Changing a minibinder against a DUF1905 protein

The target is a DUF1905 domain-containing protein from Bacteroidota, or possibly one domain of it: MYEFSAKVWQHTTPGGWYFVTLPQDMSKEIKLYFGKQEEGWGRMKVTALIDNYKWSSAIWFDSKSETYVLPVKAEVRKKFNIDANSEINIKLWV

The starting binder: GYKKVAKGIFESIKSSFPEVLENISEKELFKKIEKIFEKAYANPNRKNEDIIADLAKLIKKYSGYSYDELYDEMEDGLIMVEFKLANQ

All structures and binding effects described here are computational predictions, and none was measured in a laboratory.

The first design made the change M80→N in the starting binder, which served as the template, meaning the best design so far. M80, in the binder's fifth helix, lay against the target's W41 and W60. The prediction was that, should this change be made, recognition of the target would continue about as before. Asparagine stayed against both tryptophans and added a hydrogen bond to W60, but the binder's E82 lost touch with the target's T13 and G15. Gains and losses may have cancelled.

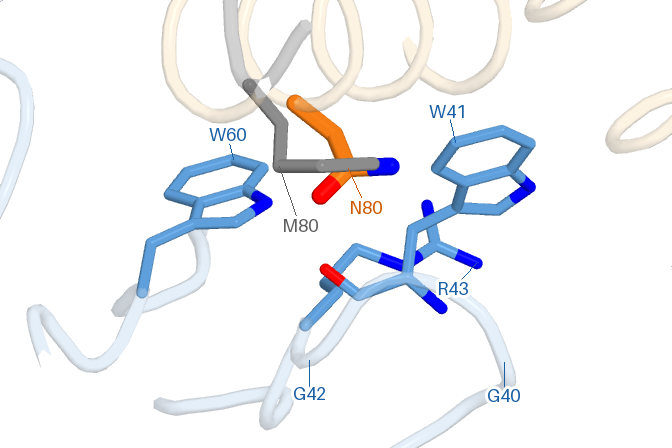
M80→N near the target's W41, R43 and W60, with the old side chain in gray, the new one in orange and target residues in blue. In every panel, a dashed line is a polar contact in that particular model; the text counts only contacts that most of the models share.

Next came E11→Q + N48→Q + E75→I. E11 had no steady contact with the target. N48, in a binder loop, hydrogen-bonded to the backbone of the target's G15 and rested on G15 and W17, while E75 lay against the target's K73. When these changes were modeled, the complex was severely destabilized, and the binder could no longer be placed reliably. The longer glutamine may have fitted poorly at G15, but the three changes could not be judged separately.

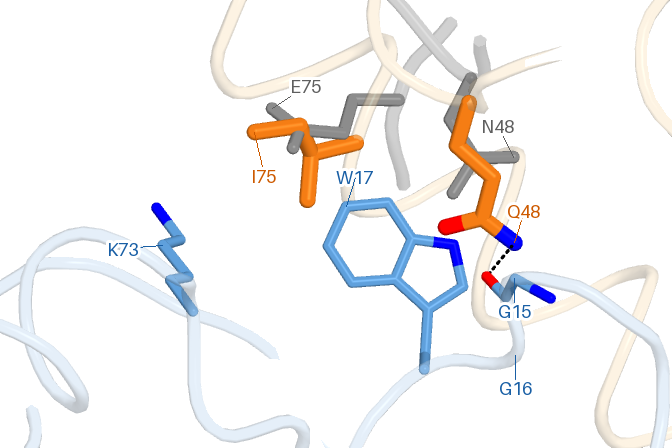
N48→Q and E75→I with the target's G15, W17 and K73.

M80→D put an acid in place of the methionine lying against the target's W41 and W60. What this did to predicted binding was leave it about as it was. Like asparagine, aspartate kept both contacts and hydrogen-bonded to W60, so the site seemed to accept a short polar side chain even with a charge.

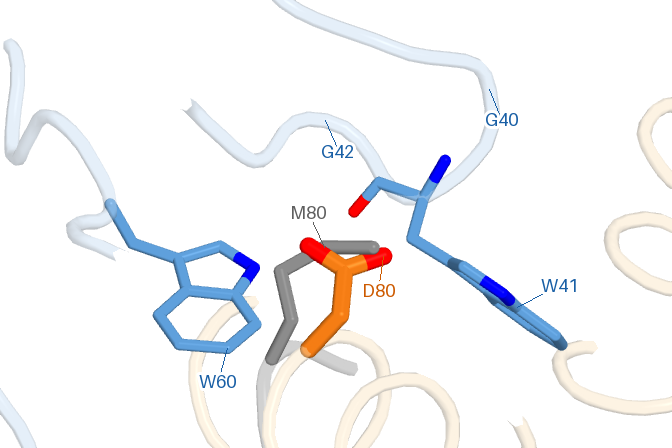
M80→D beside the target's W41 and W60.

Another design combined R46→K + L78→K + E82→A. The binder's R46 only grazed the target's P14, and L78 rested on the target's W17. E82 touched T13 and hydrogen-bonded to W17 and the G15 backbone. Should these changes be made, recognition was expected to deteriorate sharply, and no trustworthy arrangement of the two proteins emerged. Removing both a greasy contact and a hydrogen bond from W17 was a plausible cause, though no single change could be blamed.

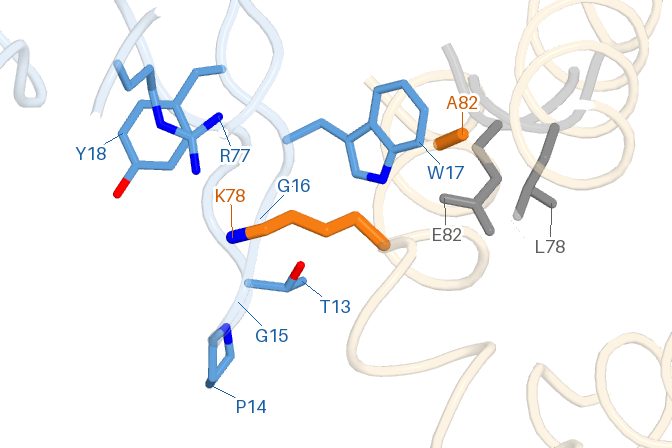
E82→A and L78→K near the target's T13, G15, W17 and R77.

M80→R swapped the methionine on the target's W41 and W60 for a long, positive side chain. When it was modeled, the complex was essentially unaffected. Arginine lay against the same two rings, probably because its flexible stem could stand in for methionine.

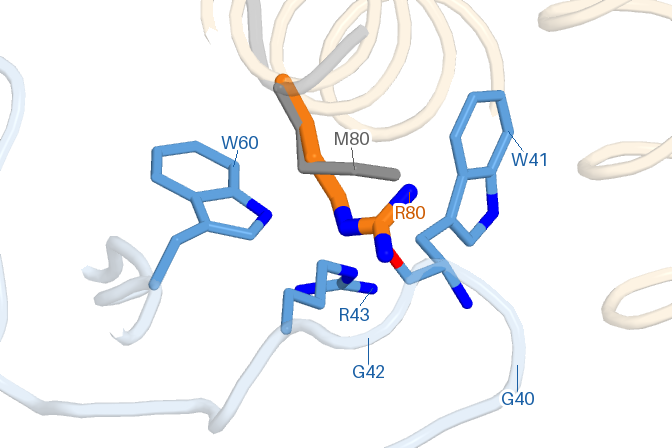
M80→R with the target's W41, R43 and W60.

E73→K reversed the charge of a binder residue that formed a salt bridge with the target's R43. The computed effect on binding was to leave it roughly as it was. Lysine now sat near the like charges of the target's R43 and K45, while the binder's E75 gained contact with the target's W17, and I79 with the target's K73. Those gains may have compensated, or the salt bridge may have been worth little.

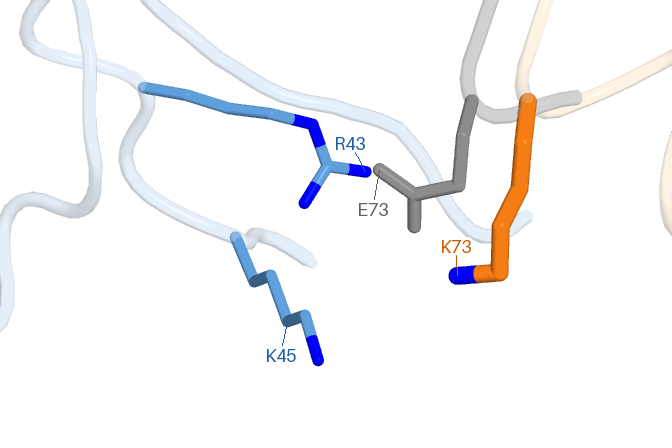
E73→K near the target's R43 and K45.

E11→F placed an aromatic ring in the binder's first helix, where the glutamate had no lasting target contact. Should it be made, the prediction ran, recognition would remain much the same. Phenylalanine reached the target's W41, but that extra packing apparently added little.

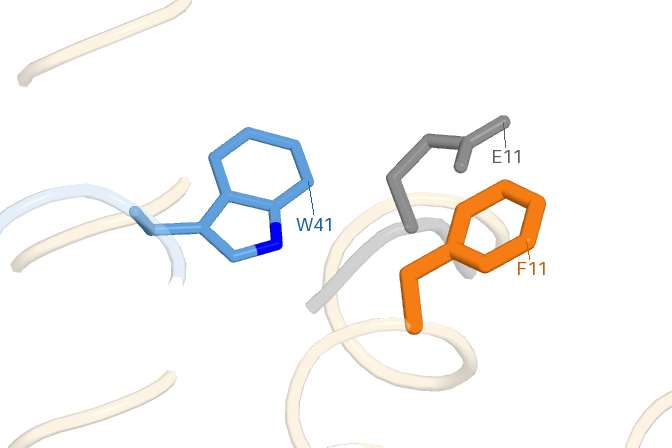
E11→F beside the target's W41.

M80→I tried a branched hydrophobic residue where methionine met the target's W41 and W60. When it was modeled, the stability of the complex hardly moved. Isoleucine kept both contacts, another sign that this position accepted varied chemistry, and the template remained the starting binder.

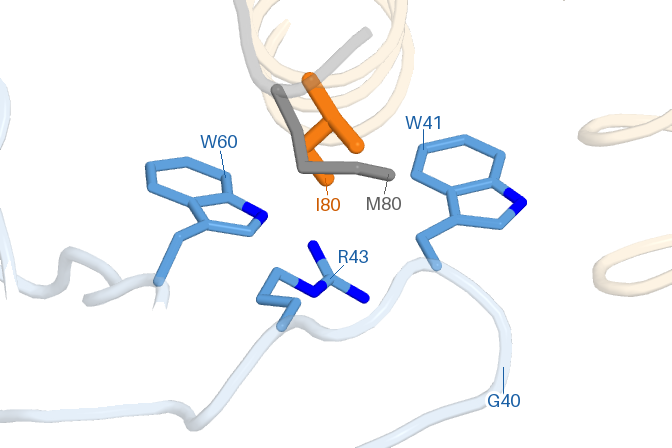
M80→I with the target's W41, R43 and W60.

A86→S added a hydroxyl near the end of the fifth helix, where alanine just brushed the target's H11 and T13. The change left predicted binding about where it stood. Serine hydrogen-bonded to H11, while the binder's E82 came away from T13. An exposed hydrogen bond often gains little over the bond to water it replaces, which may have applied here.

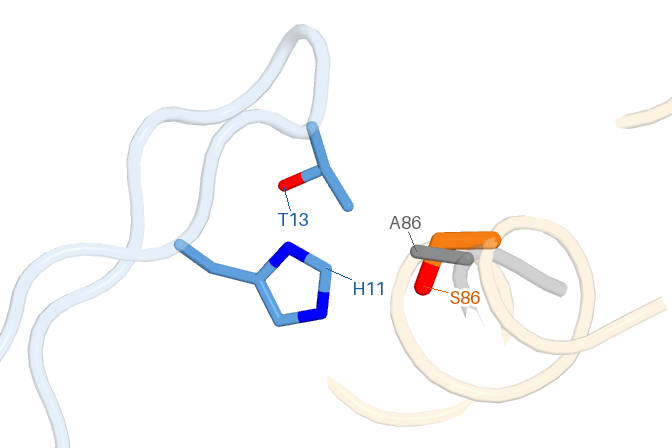
A86→S near the target's H11 and T13.

The next design was S12→N + E73→Q + E75→Y. On the target, S12 touched W41, E73 paired with R43, and E75 lay against K73. Should all three be made, recognition was predicted to continue nearly unaltered. The new asparagine hydrogen-bonded to W41, and the tyrosine lay against both W17 and K73. However, the glutamine scarcely reached R43, and the binder's I79 left the target's W60. The result looked like an even trade.

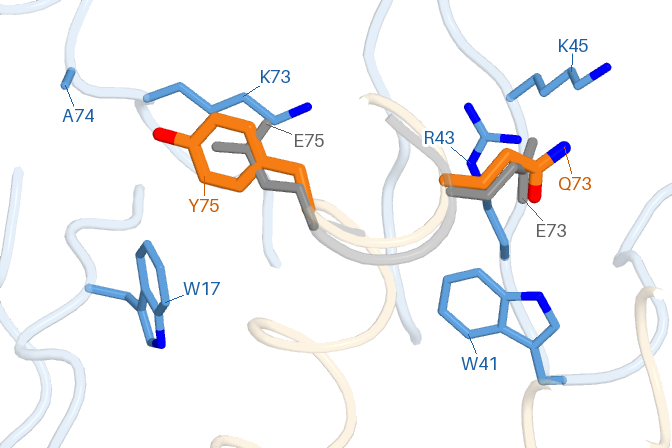
E75→Y and E73→Q with the target's W17, R43, K45 and K73.

F83→Y added a hydroxyl to a fifth-helix ring that nestled among the target's W9, H11, F19, D62 and V69. When it was modeled, the complex was stabilized. Tyrosine kept all those neighbors, reached W60 and hydrogen-bonded to D62. In the first helix, the binder's S15 and S16 also gained hydrogen bonds to the target's G40 backbone and E39, respectively. Tyrosine probably suited this largely aromatic pocket because its ring preserved the packing while its hydroxyl gave the pocket's acid a partner. This design became the template.

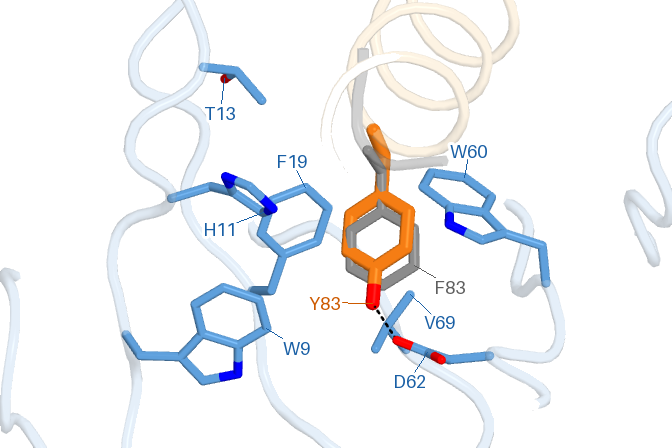
F83→Y among the target's W9, H11, F19, W60, D62 and V69.

G77→M gave a side chain to a fifth-helix position that had only skimmed the target's R43. What it did to predicted binding was strengthen it. Methionine packed against R43, and the binder's E11 gained a hydrogen bond to the target's W41, although K84 lost one to the target's F61 backbone. Methionine likely filled empty space beside the arginine, and it may also have steadied the helix, since glycine is a poor helix former. The template now carried both Y83 and M77.

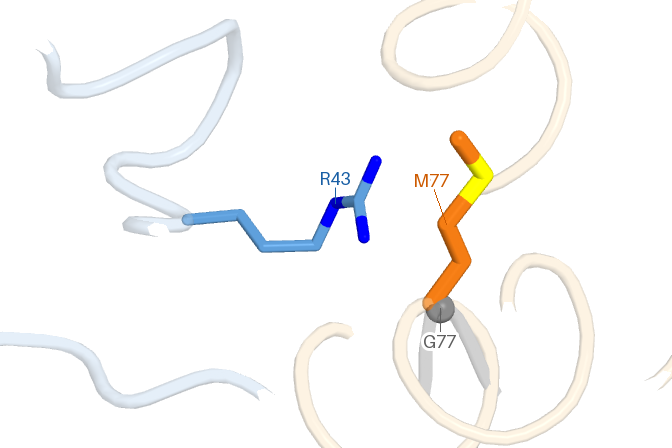
G77→M beside the target's R43.

M80→Y introduced a ring where methionine, in this template, touched the target's W41, R43 and W60. Should it be made, recognition was expected to deteriorate. Tyrosine kept those contacts and hydrogen-bonded to the W41 backbone, but the first helix lost the hydrogen bonds from E11, S15 and S16 to the target's W41, G40 and E39. The position had earlier taken small or flexible residues, so a large rigid ring may have shifted the binder out of place. The change was dropped.

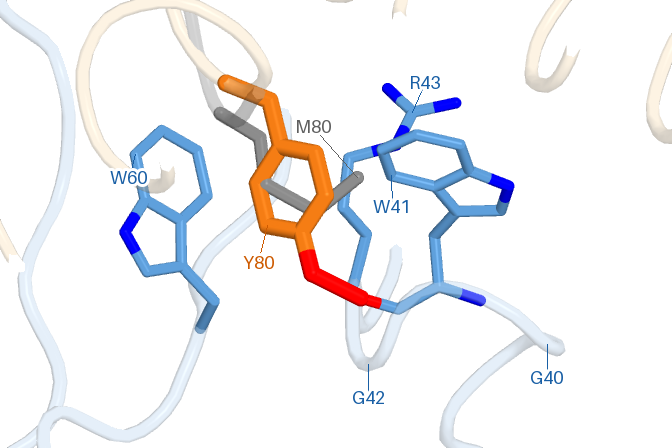
M80→Y with the target's G40, W41, R43 and W60.

E73→Y replaced a glutamate that by then formed salt bridges with the target's R43 and K45. When it was modeled, the complex was destabilized. Tyrosine lay against R43, the salt bridges disappeared, and the same first-helix hydrogen bonds were lost. Since lysine and glutamine had been tolerated here in the starting binder, charge alone was an unlikely explanation. The ring's bulk may have mattered, or the newer template may have depended more on this residue. E73 stayed.

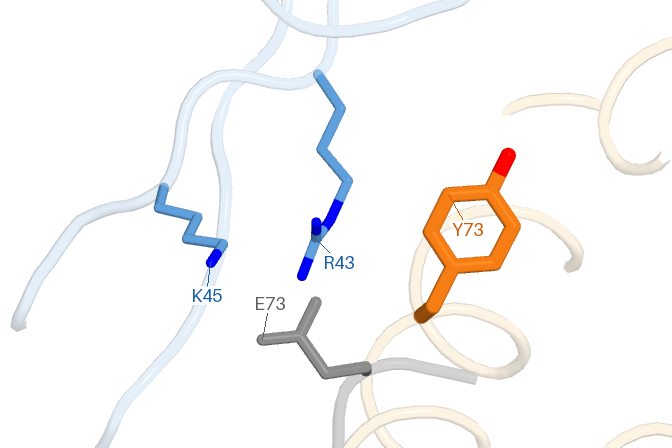
E73→Y near the target's R43 and K45.

E82→R reversed the charge of a binder residue that hydrogen-bonded to the target's W17. This left predicted binding much as it was. Arginine gave up the hydrogen bond and lay against the tryptophan, perhaps exchanging one useful contact for another. Glutamate was evidently not essential here, and the template was unchanged.

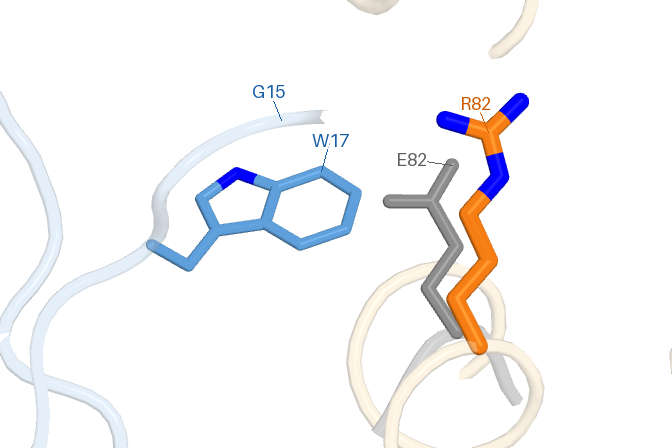
E82→R with the target's G15 and W17.

E11→K altered the first-helix glutamate that now hydrogen-bonded to the target's W41. Should this change be made, recognition was predicted to decline. Lysine hardly reached W41, and the binder's Y83 lost its packing against the target's D62. Lysine cannot accept a hydrogen bond from tryptophan as glutamate can, which may explain the cost. The neutral result for phenylalanine had come before that bond existed. E11 was retained.

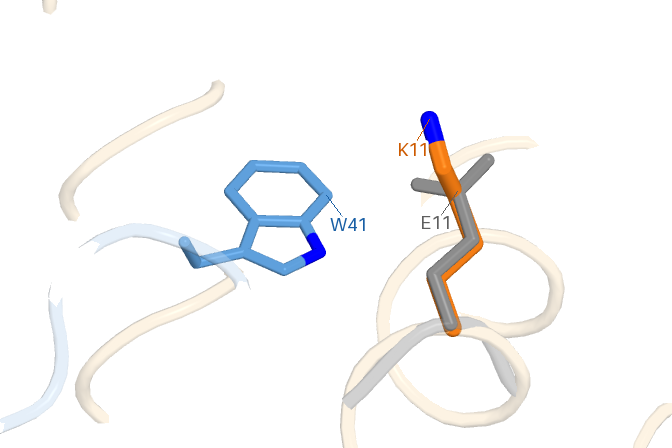
E11→K beside the target's W41.

Then came L21→F + I79→A + M80→N. L21, in the binder's second helix, had no steady target contact. I79 lay against the target's W17, F19, W60 and P71, and M80 against W41, R43 and W60. When the three changes were modeled, the complex was stabilized, and this design became the template.

Phenylalanine stayed clear of the target, and alanine touched only W17. Asparagine hydrogen-bonded to R43 and the W41 backbone while packing against R43 and W60. The binder's S12 gained a hydrogen bond to R43 and N48 regained its bond to G15, though E73 lost its salt bridge to R43. Smaller residues at 79 and 80 may have let the helix settle into a better polar fit. M80→N alone had been neutral in the starting binder, however, and the other two were never tried alone, so the credit belonged to the combination.

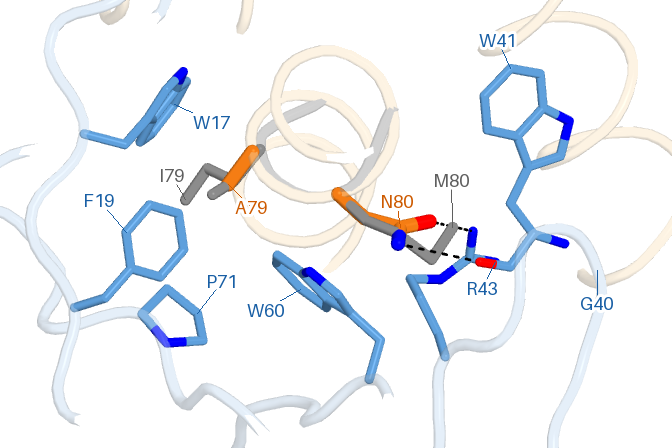
M80→N and I79→A with the target's W17, F19, W41, R43, W60 and P71.

I59→A shortened a residue in the binder's fourth helix that made no steady contact with the target. What it did to predicted binding was leave it about the same. Alanine was also out of reach of the target, and any effect on the binder's own packing did not show in the outcome.

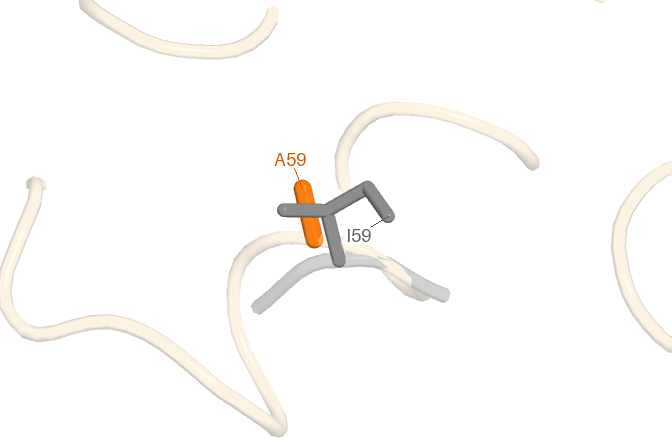
I59→A, with no target residue close enough to be drawn.

F30→Y added a hydroxyl in the binder's third helix, at a position with no lasting target contact. Should it be made, recognition was expected to carry on about as before. Tyrosine made no contact either. The swap that had helped at position 83 presumably had no target partner to work with here.

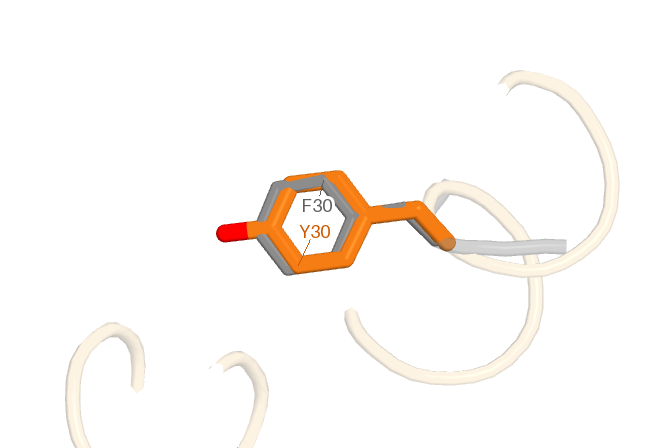
F30→Y, too far from the target for any of its residues to appear.

The best design overall carried L21→F + G77→M + I79→A + M80→N + F83→Y. It was predicted to bind far better than the starting binder, with a confidently modeled interface.

Its sequence: GYKKVAKGIFESIKSSFPEVFENISEKELFKKIEKIFEKAYANPNRKNEDIIADLAKLIKKYSGYSYDELYDEMEDMLANVEYKLANQ

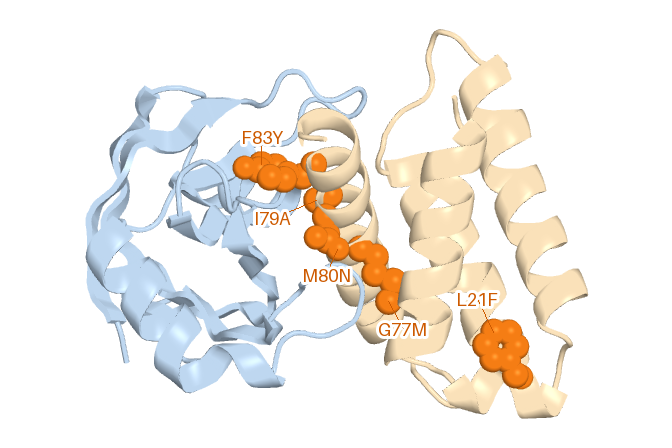
The whole final complex, with the target in pale blue, the binder in pale orange and side chains that differ from the start as orange spheres.

For this target, the predictions favored an interface carried mainly by the binder's fifth helix. The clearest preferences were tyrosine at 83, filling the target's aromatic pocket and hydrogen-bonding to D62, and methionine in place of glycine at 77, lying against the target's R43. Alanine at 79 and asparagine at 80 did well as part of a set with phenylalanine at 21. Around that center, the best design used polar first-helix residues at 11, 12, 15 and 16 to bond with the target's loop from E39 to R43. Its acids at 73 and 76 paired with the target's K45 and K73, and its N48, L78 and E82 held the target's W17.

The predictions argued against tyrosine at binder positions 73 and 80, against lysine at 11, and against changing several residues around the target's G15 and W17 at once, although those combined changes never isolated a cause. An added contact was often not enough. The designs that were favored fitted the fifth helix more closely to the target while making or keeping the first helix's hydrogen bonds.